Mutating a nanobody against a bacterial MoaF-like protein

The starting design was a nanobody modelled against several strands and adjoining loops of a bacterial MoaF-like domain-containing protein. All structures and binding outcomes described here came from computation, and none was measured.

Target sequence: MATKATSPLDAGQVMEINFQPFTPRITVHSEHELTVEIVSGDNVGFSDTVEYEAVKIRDNLVLLSWQEHIGSTIVHVLDFYSMEANTVVTPAKGGVMRLKGRIENH

Starting nanobody: EVQLVESGGGLVQPGRSLTLSCAASGSIVSDLIMGWYRQAPGKQRELVAAIIDDGTNYADSVKGRFTISRDNAKNSIYLQMNSLRPEDTALYYCARMKDVYEPNDYWGQGTQVTVSS

Predicted starting complex, target first:
């Protein structure tokens, strides 16, 4: 491998993305690992620690992606200037979901 | 349309075990993401366990005590609940999960589990 990209997310960073009617909380542990927890909505109690990739597309715009152990692929476009997320979820079973939410840092 | 019927709830003493069943009709459970949920009085409903193919996910509060499983021949999923505690008292539901990031579209009616002396 030529060079591993440095993650634009910092260890210890916590954010929530309010999609209504549900909110995931993302806790970044390292350059490669985060935990997603559902803190509101039908699936409160769900938690998964996953390997992620994040790419800084430009100042304040981050492409964040991971795959969950239940098979869903998650792609977030995070705009930290506007504090908006545009998210695509591809479940292991079922159709693609397109979501827009408000980023809330903690 | 998927129809889900839970059974197996009851009154049990702390430390005992129960097995909940969820029988599905109108779809094949092996083609679905399925979950067990619970709602205690005055609390929001929470995911307890989910199953897809051979993959599972459990809430931290039940890890090591509860096991979700699937029996494709009976088109059913199960929740084996061991070492039951009073805080496990709740109405237990099964549901078809589309994904953890959206509302579930099929719910059972629920089966009550009460853990008390």
């Amino acid at each position: 491998m030529a060079t591993k990209a440095t993650s634009p997310l910092d260890a210890g960073q916590v954010m929530e993305i309010n999609f209504q009617p549900f909110t995931p909380r993302i806790t970044v542990h390292s350059e490669h690992e985060l935990t997603v927890e559902i803190v509101s909505g039908d699936n409160v109690g769900f938690s998964d620690t996953v390997e992620y990739e994040a790419v800084k597309i430009r100042d304040n715009l981050v492409l964040l992606s991971w795959q969950e152990h239940i098979g869903s692929t998650i792609v977030h476009v995070l705009d930290f200037y506007s504090m908006e997320a545009n998210t695509v979820v591809t479940p292991a079973k079922g159709g693609v979901m397109r979501l827009k939410g408000r980023i809330e840092n903690h | 349309e998927v129809q889900l019927v839970e059974s197996g709830g009851g009154l049990v003493q702390p430390g005992r075990s129960l097995t909940l069943s969820c029988a599905a009709s109108g779809s094949i459970v092996s083609d679905l993401i399925m979950g067990w949920y619970r709602q205690a009085p005055g609390k929001q409903r929470e995911l307890v366990a989910a199953i897809i193919d051979d993959g599972t996910n459990y809430a931290d509060s039940v890890k090591g005590r509860f096991t979700i499983s699937r029996d494709n021949a009976k088109n059913s999923i199960y929740l084996q609940m061991n070492s039951l505690r009073p805080e496990d008292t709740a109405l237990y539901y099964c549901a078809r999960m589309k994904d953890v990031y959206e509302p579930n579209d099929y719910w059972g009616q629920g089966t009550q589990v009460t853990v008390s002396s």

Residues are numbered sequentially along each chain, not by an antibody scheme. The nanobody's CDR3 lay across target residues including F22, N43, E68 and M97, while CDR1 and CDR2 met target K93. The framework took part too, with binder Y37 hydrogen-bonded to target N43 and the backbone of binder L47 paired with that of target V44. Each step changed the parent, meaning the best design up to that point.

The first mutation was Y101R in CDR3, where tyrosine hydrogen-bonded to target E68 amid a hydrophobic patch of F22, P24, I38, I74 and V89. Predicted affinity rose, and the variant became the parent. Arginine still touched target F22, I74 and V89 and formed a salt bridge with E68. Its long hydrocarbon stem and charged tip probably suited an acid set among nonpolar residues.

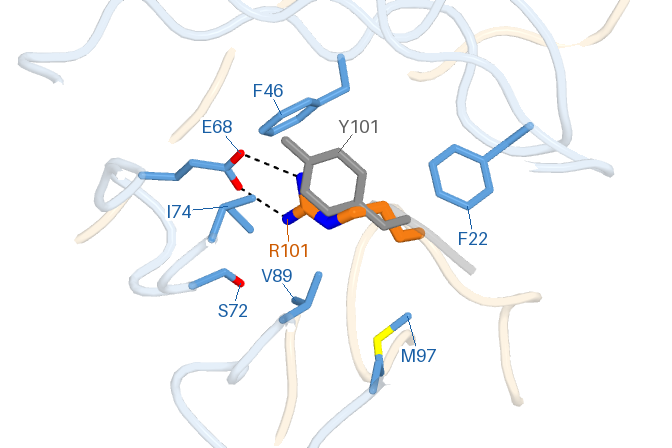
Y101R near target F22, E68, I74 and V89, with the old side chain gray, the new one orange and target residues blue. In every panel, a dashed line is a polar contact in that particular model; only those that persist from model to model count as bonds in the text.

Next door, V100Y replaced a valine nestled against target I38, N43, F46 and I70. The calculation strongly disfavored it. Tyrosine kept the backbone hydrogen bond to target N43 and added a bond to E68, but lost I70. The ring was probably too bulky for the space that valine filled.

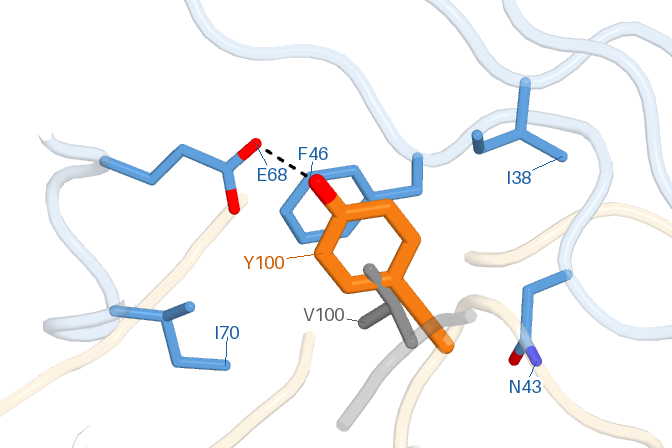
V100Y among target I38, N43, F46, E68 and I70.

R101T exchanged the arginine, paired with target E68 and resting on F22, I74 and V89, for a short, branched residue. This was a much poorer predicted binder. Threonine touched target F22 and M97 but made no salt bridge, and binder E102 lost a backbone hydrogen bond to target N43. Both reach and charge seemed to matter here.

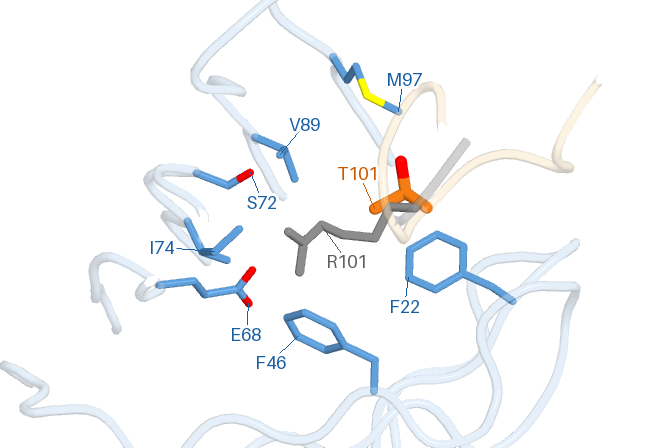
R101T with target F22, E68, I74, V89 and M97.

E102T altered a CDR3 glutamate that leaned on target M97 and bonded through its backbone to N43. Predicted affinity was essentially unchanged, so the parent was kept. Threonine made the same contacts, suggesting that neither needed the negative charge.

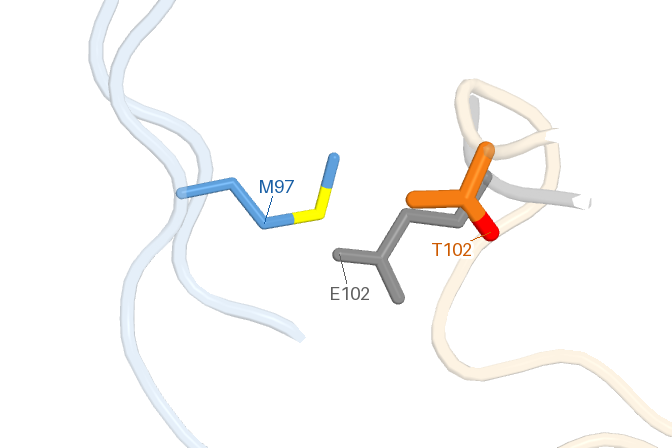
E102T beside target M97.

In the same loop, D99L replaced an aspartate that hydrogen-bonded to target S72, touched P91 and M97, and sat near the like charge of E68. Predicted affinity fell sharply. The variant could not be placed reliably on the target, so its contacts offered no explanation. One possibility is that a larger, nonpolar side chain fitted badly beside these polar groups.

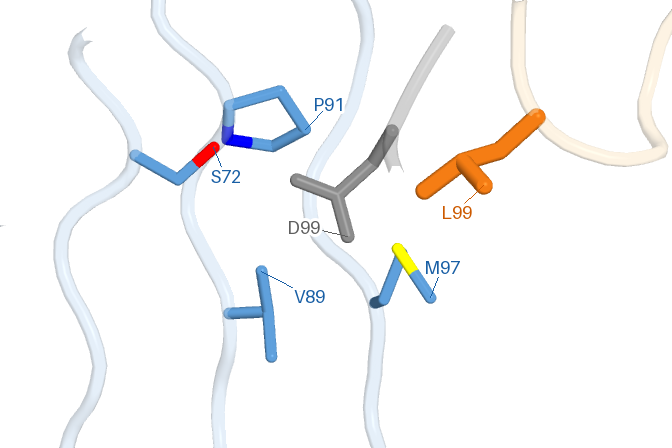
D99L laid onto the parent's pose, with target S72, V89, P91 and M97.

The next step, A59I, enlarged a CDR2 alanine that only grazed target G45. The variant was predicted to bind worse. Isoleucine rested against that glycine, and binder D99 no longer lay close to target E68. Neither change looked harmful in itself, though the branched side chain may have crowded the target strand.

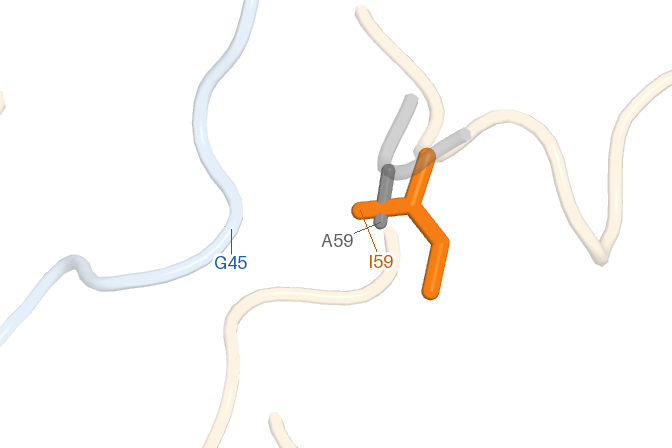
A59I next to target G45.

P103Y put an aromatic ring in place of a CDR3 proline that lightly brushed target D42. The calculation had no real preference, and proline stayed. Tyrosine reached target P21 and F22, and other contacts appeared, including a hydrogen bond from binder N104 to target N43. However, binder R101 lost touch with target F22 and V89, so gains and losses may have cancelled.

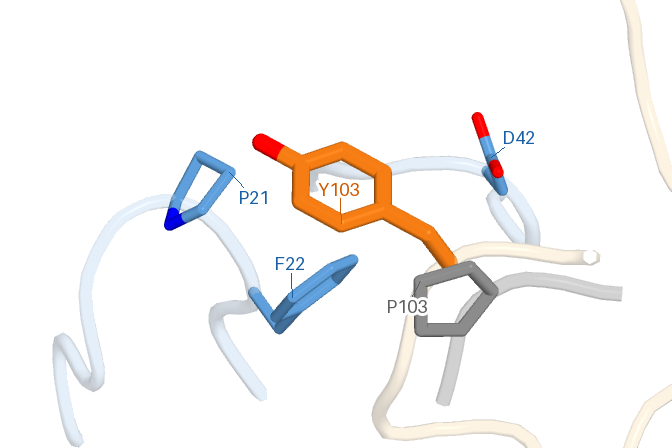
P103Y with target P21, F22 and D42.

Back in CDR2, N57K changed an asparagine that lay against target F46 and hydrogen-bonded to the backbone of S47. It was predicted to bind far worse. Lysine gave up both interactions for a salt bridge with target D48. An ion pair at the end of a flexible side chain was apparently a poor substitute for a close fit to the strand.

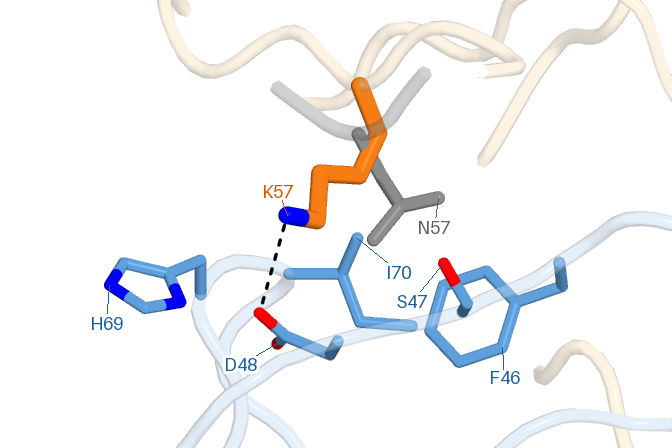
N57K alongside target F46, S47 and D48.

N57H placed a polar ring at the same site, where asparagine met target F46 and the S47 backbone. Predicted affinity fell, though less steeply than with lysine. Histidine touched both residues but lacked the hydrogen bond. Since both replacements lost that bond, it was probably part of what made asparagine useful.

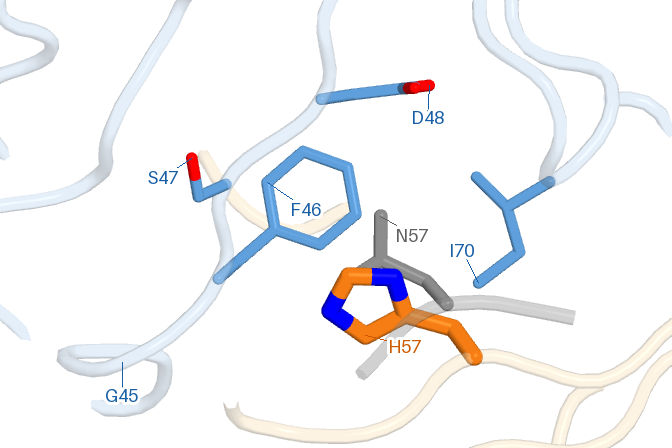
N57H alongside target G45, F46, S47 and D48.

In CDR1, D31T changed an aspartate in only glancing contact with target K93. The variant was an equivalent predicted binder and was not carried forward. Threonine was just as loosely engaged, as expected at the rim of an interface, and a new hydrogen bond from binder N104 to target N43 brought no evident benefit.

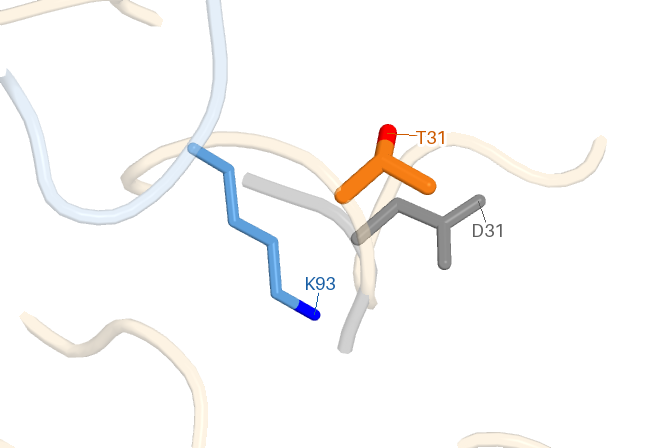
D31T near target K93.

D53Q replaced the CDR2 aspartate that formed a salt bridge with that same target lysine. This mutation was disfavored by the calculation. Neutral glutamine scarcely met target K93, and the lost charge pairing was the likely cost. Of the two acids near this lysine, only the one directly paired with it seemed to count.

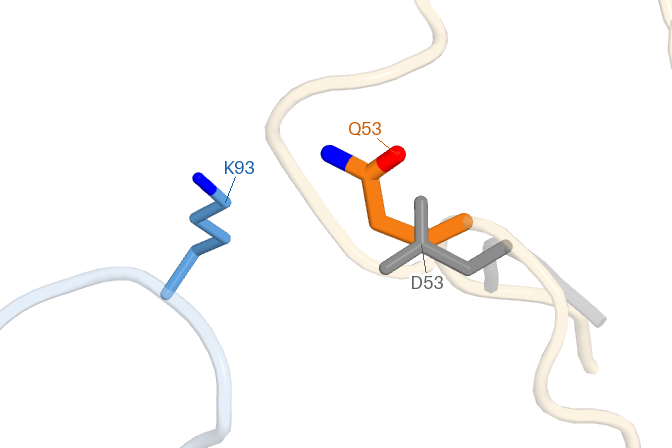
D53Q near target K93.

I33L rearranged a CDR1 side chain that just skimmed target I70. The result was a better predicted binder and became the new parent. Leucine settled against I70, perhaps because branching farther from the backbone brought its methyl groups within reach. Shifts elsewhere may have contributed: binder D60 gained a hydrogen bond to target S47, binder D99 was no longer close to target E68, and binder R101 traded target I74 for M97.

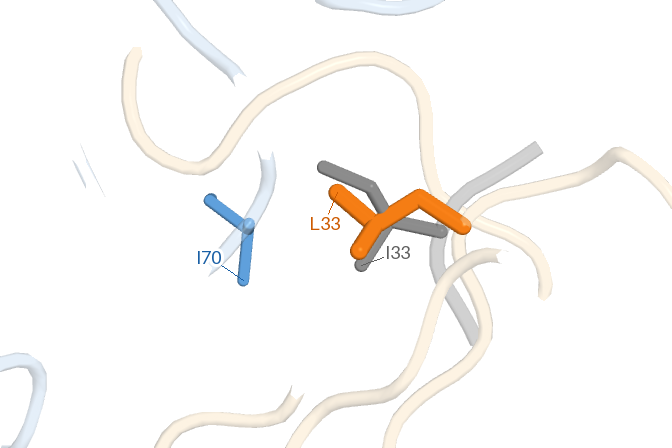
I33L beside target I70.

N104P changed a CDR3 asparagine that had no consistent contact with the target. The calculation favored it, and proline joined R101 and L33 in the parent. It made only faint contact with target N43, while neighboring binder P103 now rested on target D42. These contacts explained little, but proline restricts the backbone and may have steadied the loop in a suitable shape.

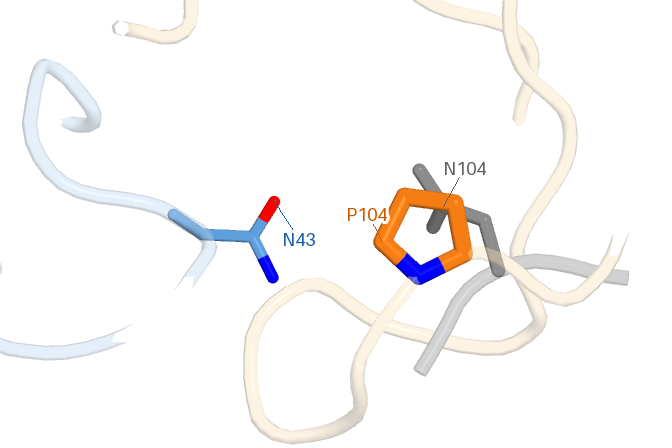
N104P near target N43.

R101Q was tried on this parent, in which arginine touched target F22 and M97 and paired with E68. Predicted affinity dropped. Glutamine lay against target F22, V89 and M97 without a salt bridge, and binder D99 and V100 lost some packing. Covering the hydrophobic patch apparently could not make up for the missing charge.

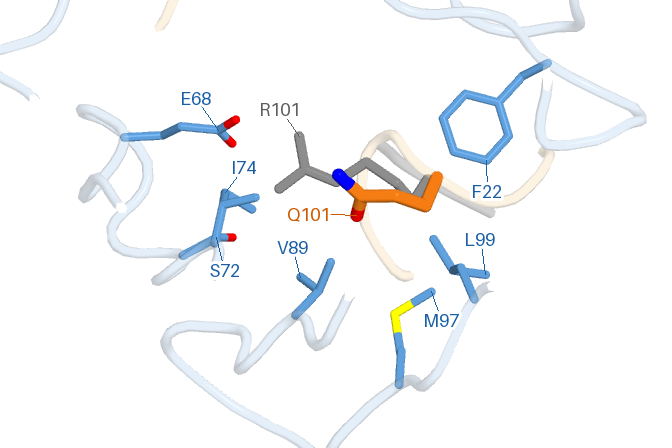
R101Q with target F22, E68, V89 and M97.

V100H introduced histidine where valine sat among target I38, N43, F46 and I70. The variant was a far poorer predicted binder. Histidine kept the backbone bond to target N43 and hydrogen-bonded to E68, but no longer packed against I38 or N43. As with tyrosine, the added bond came with a steep loss, suggesting that this site preferred a compact, nonpolar residue.

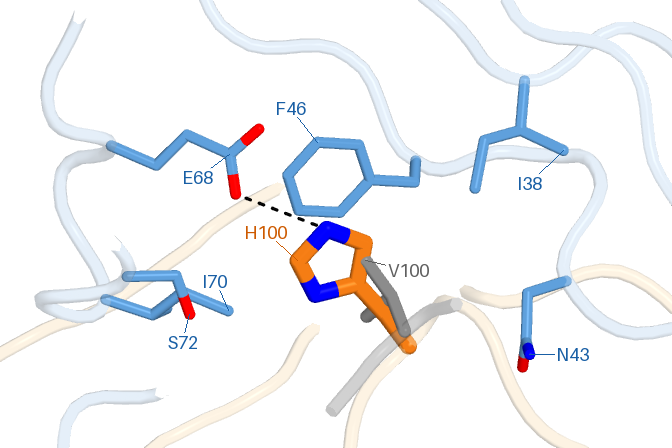
V100H among target I38, N43, F46, E68 and I70.

R101E put glutamate in place of the arginine that bridged to target E68 beside F22 and M97. It was predicted to bind much worse. Glutamate touched the same hydrophobic residues as glutamine had, but brought a negative charge close to target E68. Because those two side chains are similar in shape, repulsion probably explained the larger penalty.

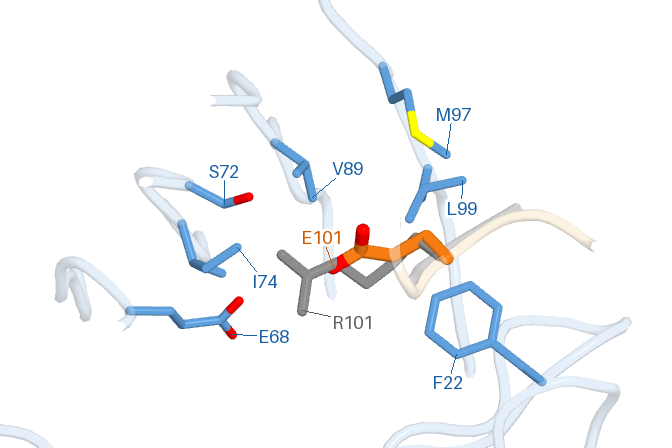
R101E with target F22, E68, V89 and M97.

D99N converted the aspartate that bonded to target S72 and touched P91 and M97 into its neutral amide. Predicted affinity held about level, and the parent was retained. Asparagine kept only the P91 contact, and binder L33 and V100 lost some packing. Set beside the leucine result, this suggested that a small polar residue mattered more than the charge or the bond to target S72.

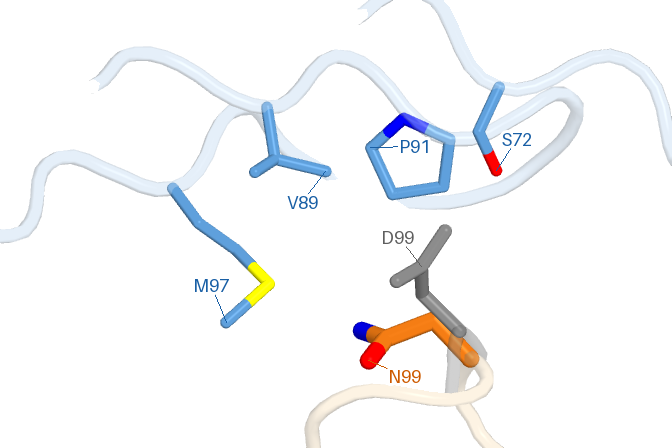
D99N with target S72, V89, P91 and M97.

The best design overall carried Y101R, I33L and N104P. It was a far better predicted binder than the starting nanobody, and its interface was modelled with confidence.

Final nanobody: EVQLVESGGGLVQPGRSLTLSCAASGSIVSDLLMGWYRQAPGKQRELVAAIIDDGTNYADSVKGRFTISRDNAKNSIYLQMNSLRPEDTALYYCARMKDVREPPDYWGQGTQVTVSS

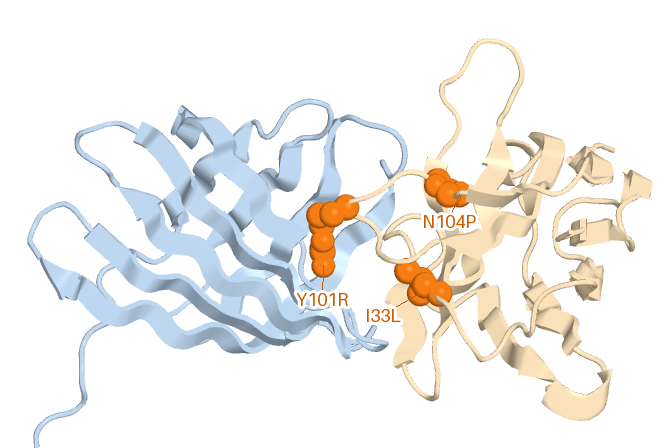
The whole final complex, with the target pale blue, the binder pale orange and the side chains changed by I33L, Y101R and N104P as orange spheres.

Against this target, the predictions favored a CDR3 with a small polar residue at 99, a compact hydrophobic valine at 100 facing target I38, F46 and I70, and a long, positive arginine at 101 reaching past target F22 to E68. They also favored proline at binder position 104, leucine at 33 against target I70, aspartate at 53 opposite target K93, asparagine at 57 bonded to the target S47 backbone, and a small residue at 59. Framework Y37 and L47 held target N43 and V44 in both the starting and final models but were never varied. Binder positions 31, 102 and 103 each tolerated the one substitution tried.

The changes to avoid in the binder, by these predictions, were leucine at 99, polar rings at 100, neutral or acidic residues at 101, loss of the acid at 53, and extra bulk at 57 or 59. A new hydrogen bond or salt bridge did not raise predicted affinity at 57 or 100, where it came at the expense of an existing close fit.